# A nanobody against the co-chaperone protein HscB homolog

The nanobody covers a mostly helical surface of its target, the co-chaperone protein HscB homolog. Exposed hydrophobic side chains form a patch there, bordered by charged residues and an acidic loop.

Target sequence: MQNYFELFSLTPNFNVDLTLLESAYQQQVSKFHPDKFATHSDQEKSLALQNTSLINTAYDTLKSALLRATYLLELEGVNAFDEKDTQMDMEFLLAQIELREALESIESHQDELALDEFIDQVTGKIKLNIEHITQAFNANNQTQTIKNLVRELKFYEQLNLQAKQLMDEWI

Starting nanobody sequence: QLQLVESGGGLVQAGGSLRLSCTASGSTFIMGWFRQGPGKEREFVAYIDSNGQETYYADSVKGRFTISRDNAKNTLYLQMNSLKSEDTAVYYCAALKGLEDPEIVWGKGTRVTVSS

The two are predicted to dock like this:
Amino acid sequence: MQNYFELFSLTPNFNVDLTLLESAYQQQVSKFHPDKFATHSDQEKSLALQNTSLINTAYDTLKSALLRATYLLELEGVNAFDEKDTQMDMEFLLAQIELREALESIESHQDELALDEFIDQVTGKIKLNIEHITQAFNANNQTQTIKNLVRELKFYEQLNLQAKQLMDEWI
Amino acid sequence: QLQLVESGGGLVQAGGSLRLSCTASGSTFIMGWFRQGPGKEREFVAYIDSNGQETYYADSVKGRFTISRDNAKNTLYLQMNSLKSEDTAVYYCAALKGLEDPEIVWGKGTRVTVSS
């Protein structure tokens, strides 16, 4: 079975050179561009669209640290977001509540400086989390650790997206 | 939109008991209770996992409060026994909708007043 890494002539690995990934992506997209199939059969056009959709999905997955880690776990048969696994770190959940309350206060006061500082803080949390994921993939028998880190990364990315959207509304 | 509605708050004498309820408008993952006392920040009280098998409590309420849930009714409970004046607060229900799109939803709160 071909996986997303193979579409770009890459070996499955959490560490990905994003410049090489983008170059490989552009080469693959070029092969199946609709303009190259304008005079082909409907069947050939449909296959080109299916390949383009697959290439775009694979690129989006491997470009994102969250989706890349999730996908690597999936290749090992692990669902990071399996709700039957109910373990969540209480300290982490409380920290998330505090951060969301801070963002609500920033929003209600329209405090643009505090919002910028908030985004920097959460971005720092994301960077540190990704470094921990990197370390865990490089170590042995760390599947549960990676699973927990991926879940936490999802919370931080959702929070950071919300904060950035708020900043965009103010500009 | 998932909505949470708390009920069961009121005035109670120290040493008494009270049971809080929180009804969710849909399914939830992890649920919990938080509280905010006069002039204080909101603090954790208890939470319970999605199937009701694992529970966690703040040290200040261990042995006195019991969290439970009835997933058939989409309802979270907090049984509060041996109430103290420091338990006076607005109690908030919180729920995590799910892991794939993590969103924390809050109720409007229900007031508990413990008189000496």

Residues are numbered sequentially along each chain, not by an antibody scheme. The target's helices present Met90, Leu93, Leu94, Ile97 and Phe155, while its loop includes Phe81, Glu83, Thr86 and Met88. Binder Phe34, Phe44, Tyr47 and Trp106 lie against the helical patch, and binder Leu99 reaches the loop.

All structures and binding changes described here are computational predictions rather than observations. Each design makes replacements in the binder and is compared with the parent sequence, the best design up to that point.

## 1. Ser50Tyr and Gly98Leu

As long as Ser50Tyr and Gly98Leu are both included, the binder is predicted to fall far short of the parent sequence. Binder Ser50 and Gly98 originally graze target Thr86 and Glu83, respectively, and the variant cannot be placed reliably. Added bulk may crowd the target loop, although neither replacement can be singled out.

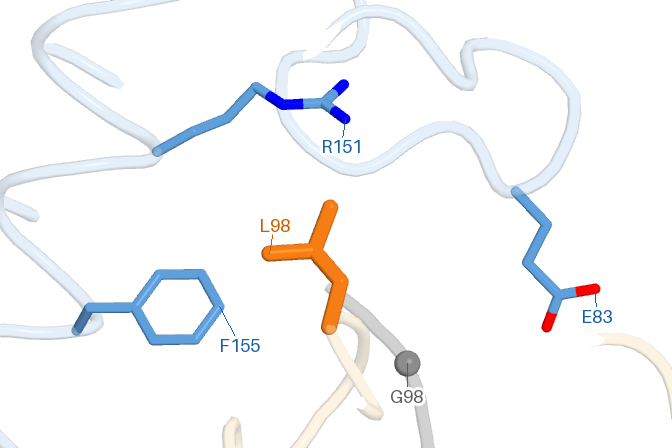
Gly98Leu is shown with the old residue in gray, the new in orange, and target Glu83, Arg151 and Phe155 in blue. In every panel, a dashed line is a polar contact in that particular model; the discussion ignores those that don't recur across predictions.

## 2. Phe29Asn

For the binder carrying Phe29Asn, predicted association is favored over that of the parent sequence. The phenylalanine rests against target Thr86, whereas the asparagine forms a hydrogen bond to target Glu83. Elsewhere, binder Asp101 gains a hydrogen bond to target Gln158. A small amide donor plausibly suits the acidic loop better than an aromatic ring does. The replacement is carried forward.

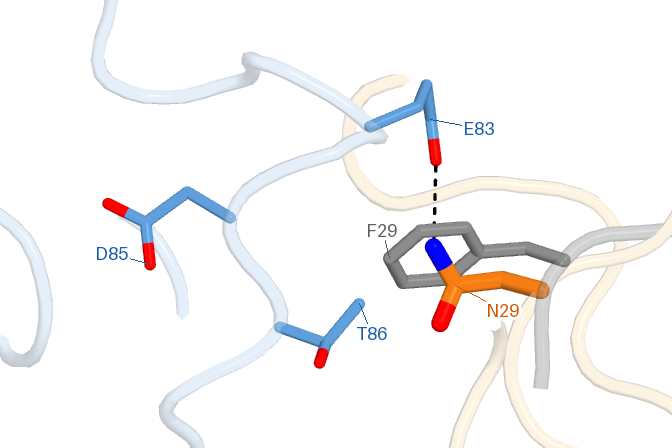
Phe29Asn is shown beside target Glu83, Asp85 and Thr86.

## 3. Leu96His and Ile104Val

With Leu96His and Ile104Val, the binder is expected to hold the target far less firmly. In the parent sequence, Leu96 meets target Phe155 and Ile104 lies along target Arg100. The variant has no dependable modelled position. Histidine brings polarity to a hydrophobic contact and valine has less reach than isoleucine, so either could contribute.

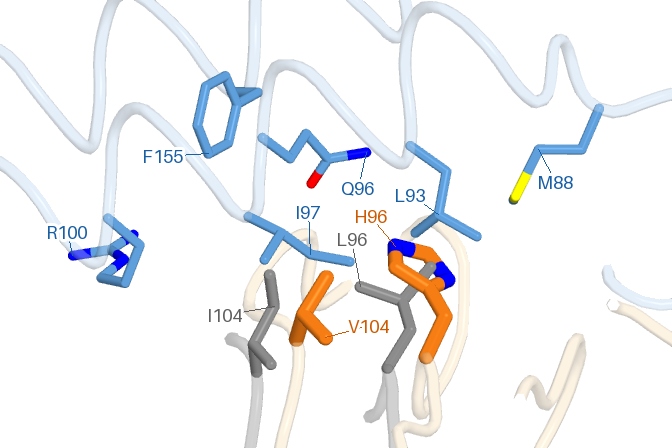
Leu96His and Ile104Val appear with target residues including Leu93, Ile97, Arg100 and Phe155.

## 4. Tyr47Phe and Ile104Gln

Tyr47Phe and Ile104Gln, when placed in the parent sequence, shift predicted binding unfavorably. Binder residue 47 extends its packing from target Met90 to include Leu93, Leu94 and Ile97, while residue 104 moves from target Arg100 to Ile97.

The whole binder shifts, and its Pro102 gains a backbone hydrogen bond with target Arg100. However, binder Asn29, Leu96 and Leu99 lose their respective interactions with target Glu83, Phe155 and Phe81. These losses appear to outweigh the local gains.

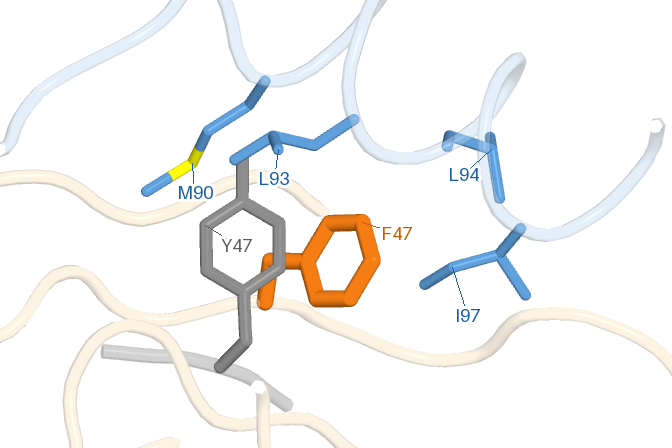
Tyr47Phe is drawn with target Met90, Leu93, Leu94 and Ile97.

## 5. Asn29Leu and Asp49Asn

For Asn29Leu with Asp49Asn, the prediction is weaker binding. Binder Leu29 cannot keep the side-chain hydrogen bond to target Glu83 and only brushes target Thr86. Binder residue 49, previously just touching that threonine, has no consistent partner. Binder Glu100 gains a backbone hydrogen bond to target Lys154, apparently too little to compensate.

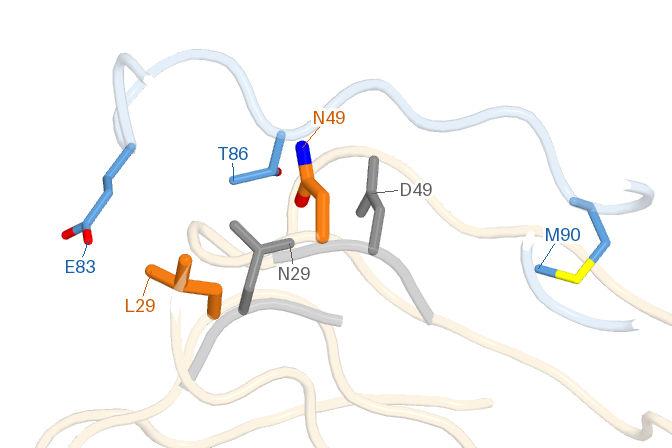
Asn29Leu and Asp49Asn appear with target Glu83, Thr86 and Met90.

## 6. Asn29His and Ile104Met

With Asn29His and Ile104Met, the modelled complex seems much more loosely bound. The replaced residues provide a hydrogen bond to target Glu83 and packing against target Arg100, and no trustworthy arrangement emerges for the variant. Histidine can donate hydrogen bonds and methionine is hydrophobic, so shape may matter as much as chemical class at one or both sites.

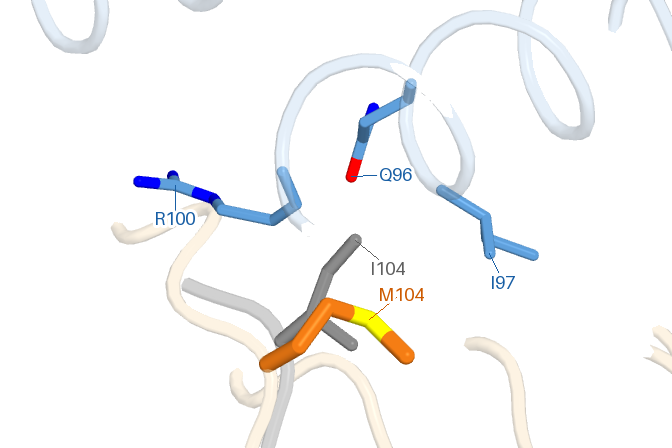
Ile104Met is shown with target Gln96, Ile97 and Arg100.

## 7. Ile30Asp

With Ile30Asp included, the binder is expected to underperform the parent sequence by a wide margin. Binder Ile30 makes only glancing contact with target Leu93 in the parent, yet the variant cannot be positioned with confidence. The likely cost is a carboxylate, which needs water or polar partners, placed beside a hydrophobic residue and near an acidic loop.

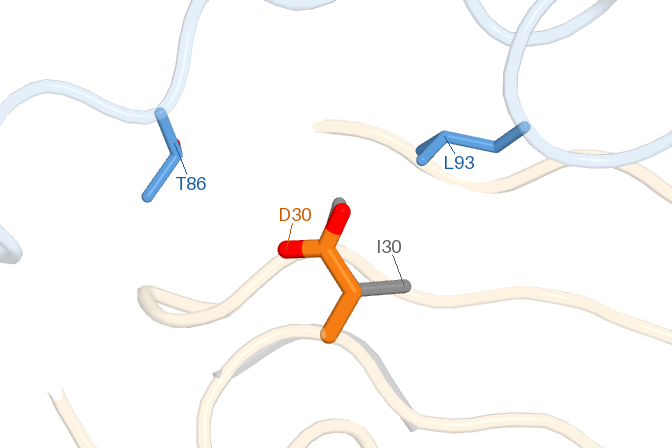
Ile30Asp is laid onto the parent's pose beside target Thr86 and Leu93.

## 8. Asn29Arg and Leu96Lys

For the binder carrying Asn29Arg and Leu96Lys, computed association is strongly disfavored. The original residues engage target Glu83 and Phe155, respectively, while the new contacts remain uncertain. Positive charge might seem to complement the acidic loop, but arginine may be too long for the asparagine's site, and lysine puts a charge into a nonpolar contact.

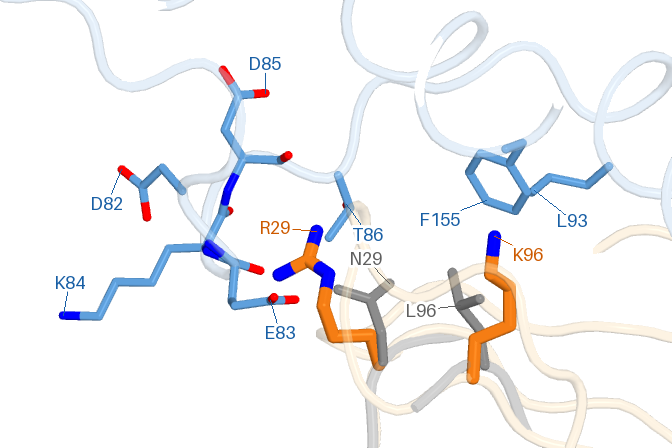
Asn29Arg and Leu96Lys are overlaid on the parent's pose with target residues including Asp82, Glu83, Leu93 and Phe155.

## 9. Ile30Ser and Gly98Ser

Placing Ile30Ser and Gly98Ser in the parent sequence shifts predicted binding favorably. Before and after, binder residue 30 only skims target Leu93 and residue 98 only skims target Glu83, so the contacts do not explain the gain. Both serines are carried forward, with their separate contributions unknown.

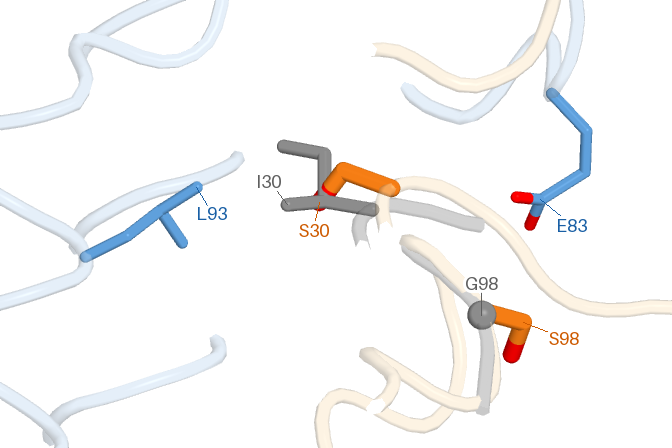
Ile30Ser and Gly98Ser appear with target Glu83 and Leu93.

## 10. Asp49Asn and Ser98Arg

For Asp49Asn with Ser98Arg, the computed verdict is much weaker binding. Binder residue 49 loses its faint contact with target Thr86. Arg98, like the serine it replaces, hardly reaches target Glu83, despite their opposite charges. Binder Leu99 also loses its packing against target Met88, which suggests that a bulky neighbor disturbs it.

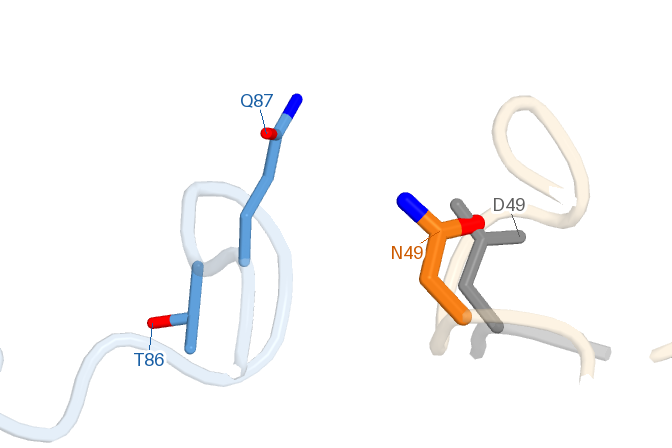
Asp49Asn is drawn with target Thr86 and Gln87.

## 11. Asn29Lys and Glu100His

With Asn29Lys and Glu100His, the binder is predicted to grip the target much less firmly. In the parent sequence, Asn29 donates a hydrogen bond to target Glu83 and Glu100 rests on target Phe81. The variant has no reliable placement, so the loss cannot be traced to either site. Making the binder more positive is evidently insufficient here.

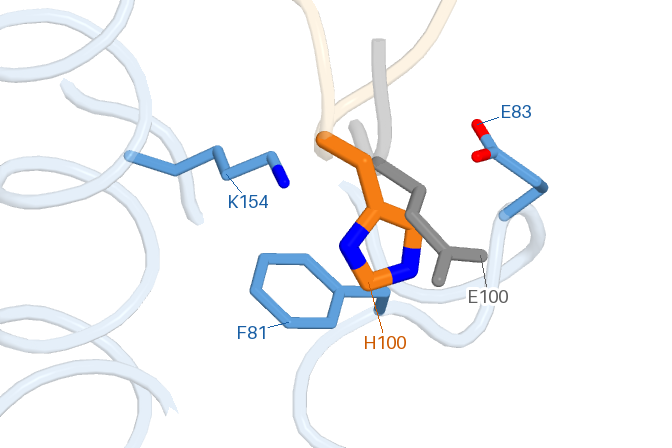
Glu100His is superimposed on the parent's pose with target Phe81, Glu83 and Lys154.

## 12. Asp101Tyr

With Asp101Tyr, the modelled complex seems far more loosely bound. Binder Asp101 accepts a hydrogen bond from target Gln158, whereas the tyrosine finds no lasting partner. Binder Leu96 also comes away from target Phe155. The aspartate may therefore both engage the target and help position the binder loop that carries Leu96.

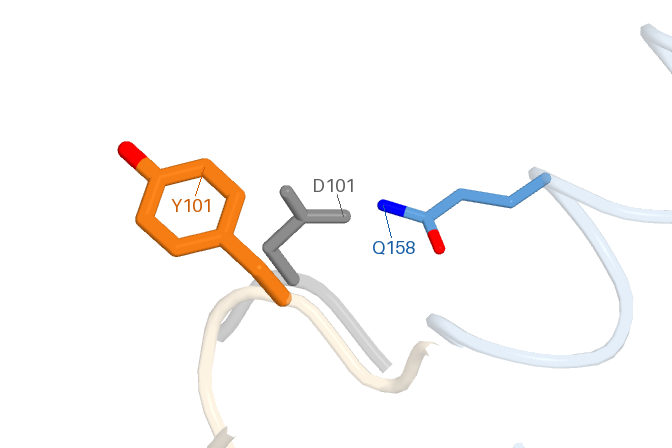
Asp101Tyr is shown beside target Gln158.

## 13. Asn29Lys and Ser98Arg

As long as Asn29Lys and Ser98Arg are present together, the binder is predicted to lag far behind the parent sequence. Target Glu83 forms a hydrogen bond with binder Asn29 and lightly touches binder Ser98, but the variant yields no convincing arrangement. Long basic side chains may fit poorly around this glutamate, whatever their electrostatic attraction.

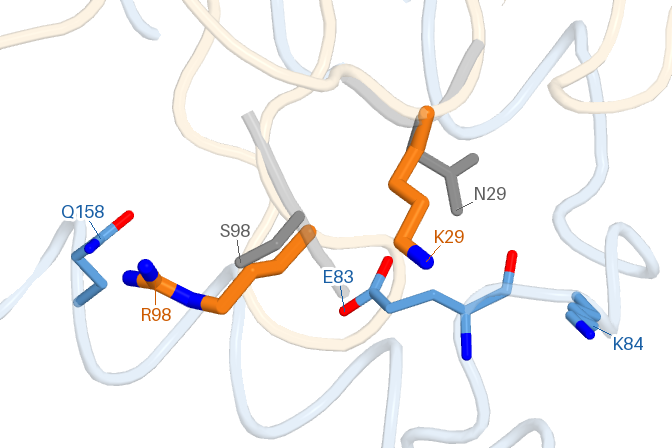
Asn29Lys and Ser98Arg are laid onto the parent's pose with target Glu83, Lys84 and Gln158.

## 14. Ser50Arg

For the binder carrying Ser50Arg, predicted association is disfavored relative to the parent sequence. In this parent, Ser50 forms a hydrogen bond to the backbone of target Glu83. Arginine trades that bond for packing against target Thr86, and binder Leu96 loses contact with target Phe155. The new packing apparently does not repay these losses.

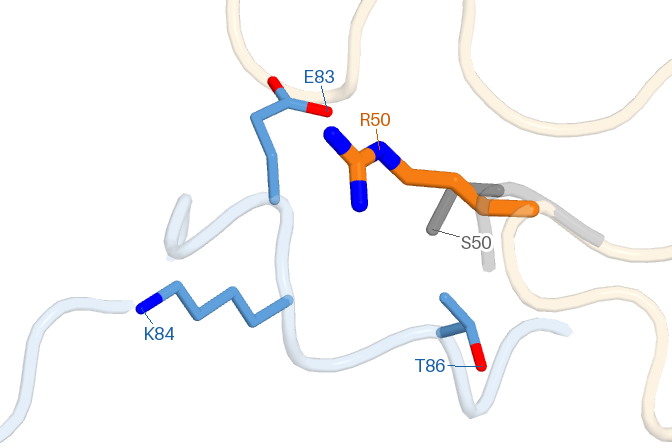
Ser50Arg appears with target Glu83, Lys84 and Thr86.

## 15. Tyr47Phe and Glu100Asp

With Tyr47Phe and Glu100Asp, the binder is expected to hold the target less firmly. Binder residue 47 still lies against target Met90 and Leu93. Binder Asp100 keeps the contact with target Phe81 and adds a salt bridge and a backbone hydrogen bond to target Lys154, while binder Asn51 now meets target Thr86.

However, binder Leu96 and Leu99 separate from target Phe155 and Met88, respectively. Hydrophobic packing may be worth more here than added polar bonds, which must compete with water.

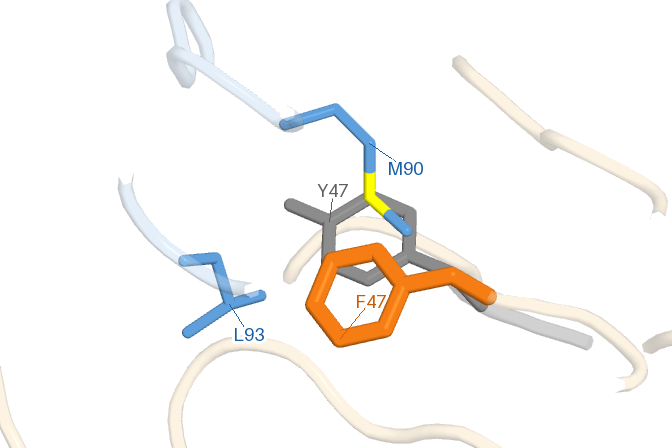
Tyr47Phe is shown with target Met90 and Leu93.

## 16. Ser50Ala and Glu103Tyr

Ser50Ala and Glu103Tyr, introduced into the parent sequence, shift computed binding sharply for the worse. Alanine loses the hydrogen bond to the backbone of target Glu83, merely grazing that residue and Thr86. Binder residue 103 goes from marginal contact with target Gln158 to packing against both Gln158 and Arg100.

Binder Ile104 loses that same arginine, and binder Leu96 moves from target Phe155 to Met88. The tyrosine may displace useful contacts, although its effect cannot be separated from the alanine's.

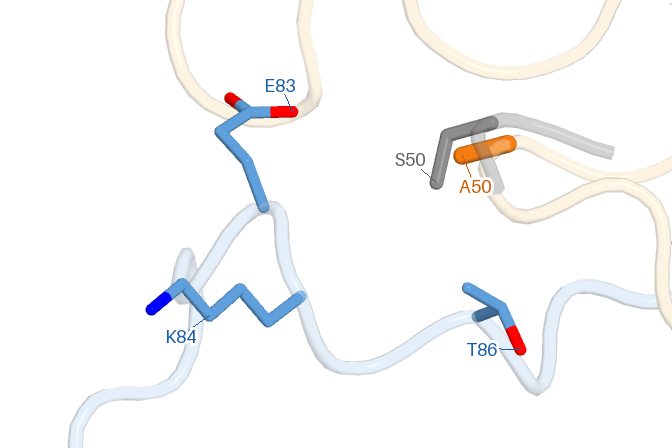
Ser50Ala is drawn with target Glu83, Lys84 and Thr86.

## 17. Tyr47Met and Ser50Trp

For Tyr47Met with Ser50Trp, the prediction is stronger binding. Binder Met47 retains packing against target Met90 and Leu93 and also reaches Leu94. Binder Trp50 gives up the hydrogen bond to the backbone of target Glu83 and lies against target Lys84.

Flexible methionine may follow the helical surface more closely, while an indole offers a broad face to the lysine side chain. Neither can take sole credit, and both are carried forward.

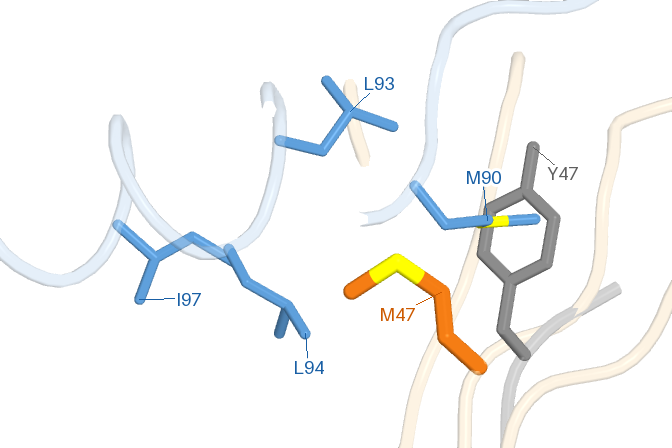
Tyr47Met appears with target Met90, Leu93, Leu94 and Ile97.

## 18. Glu54Gln and Ser98Tyr

With Glu54Gln and Ser98Tyr, the computed complex seems much less tightly bound. In the parent sequence, Glu54 brushes target Gln87 and Met90, and Ser98 brushes target Glu83. The variant's position is uncertain. Crowding at binder position 98 would agree with the leucine and arginine designs, though each includes another replacement.

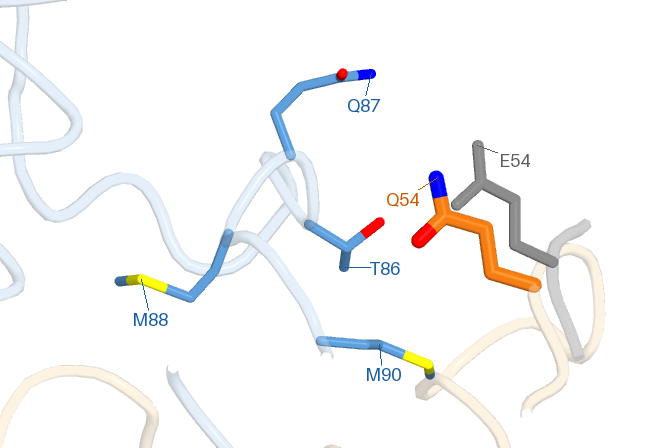
Glu54Gln is shown with target Thr86, Gln87, Met88 and Met90.

## The final sequence and the target's preferences

Design 17 ranks best overall and is predicted to bind far better than the starting nanobody. It carries Phe29Asn, Ile30Ser, Tyr47Met, Ser50Trp and Gly98Ser.

Final sequence: QLQLVESGGGLVQAGGSLRLSCTASGSTNSMGWFRQGPGKEREFVAMIDWNGQETYYADSVKGRFTISRDNAKNTLYLQMNSLKSEDTAVYYCAALKSLEDPEIVWGKGTRVTVSS

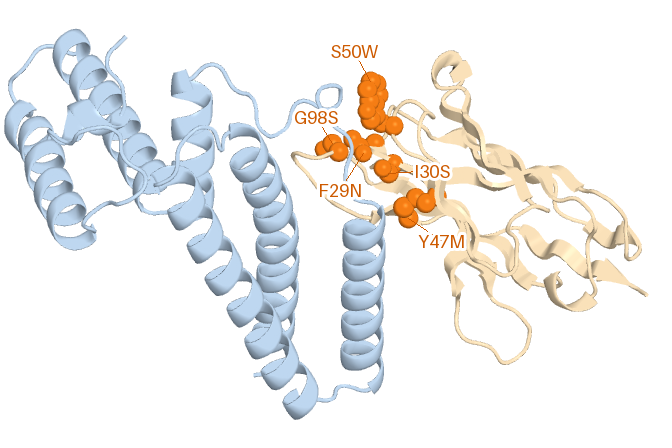
The final complex shows the target in pale blue and the binder in pale orange, with side chains that differ from the start as orange spheres.

The predictions favor hydrophobic coverage of the helices. In the confidently modelled final interface, binder Phe34, Phe44, Met47, Tyr56 and Trp106 cover target Met90, Leu93, Leu94 and Ile97. Binder Leu96 and Pro102 meet target Phe155, and binder Ile104 spans target Ile97 and Arg100. Binder Leu99 sits among target Phe81, Glu83, Met88 and Arg151, while binder Glu100 and Trp50 rest on target Phe81 and Lys84, respectively.

Around this packing, the favored design has well-placed polar partners. Binder Asn29, Tyr56 and Asp101 form hydrogen bonds to target Glu83, Glu91 and Gln158, respectively, and binder Arg42 forms a salt bridge with target Glu101. Small, neutral serines at binder positions 30 and 98 are favored as a pair, as are methionine at 47 and tryptophan at 50.

Single replacements argue against aspartate at binder position 30, arginine at 50 and tyrosine at 101. Paired replacements suggest, less directly, avoiding bulk at 98, larger or basic residues at 29, polar residues at 96 and departures from isoleucine at 104. Across the interface, the predictions favor keeping the binder's leucines seated on target Phe155 and Met88 over adding contacts at their expense.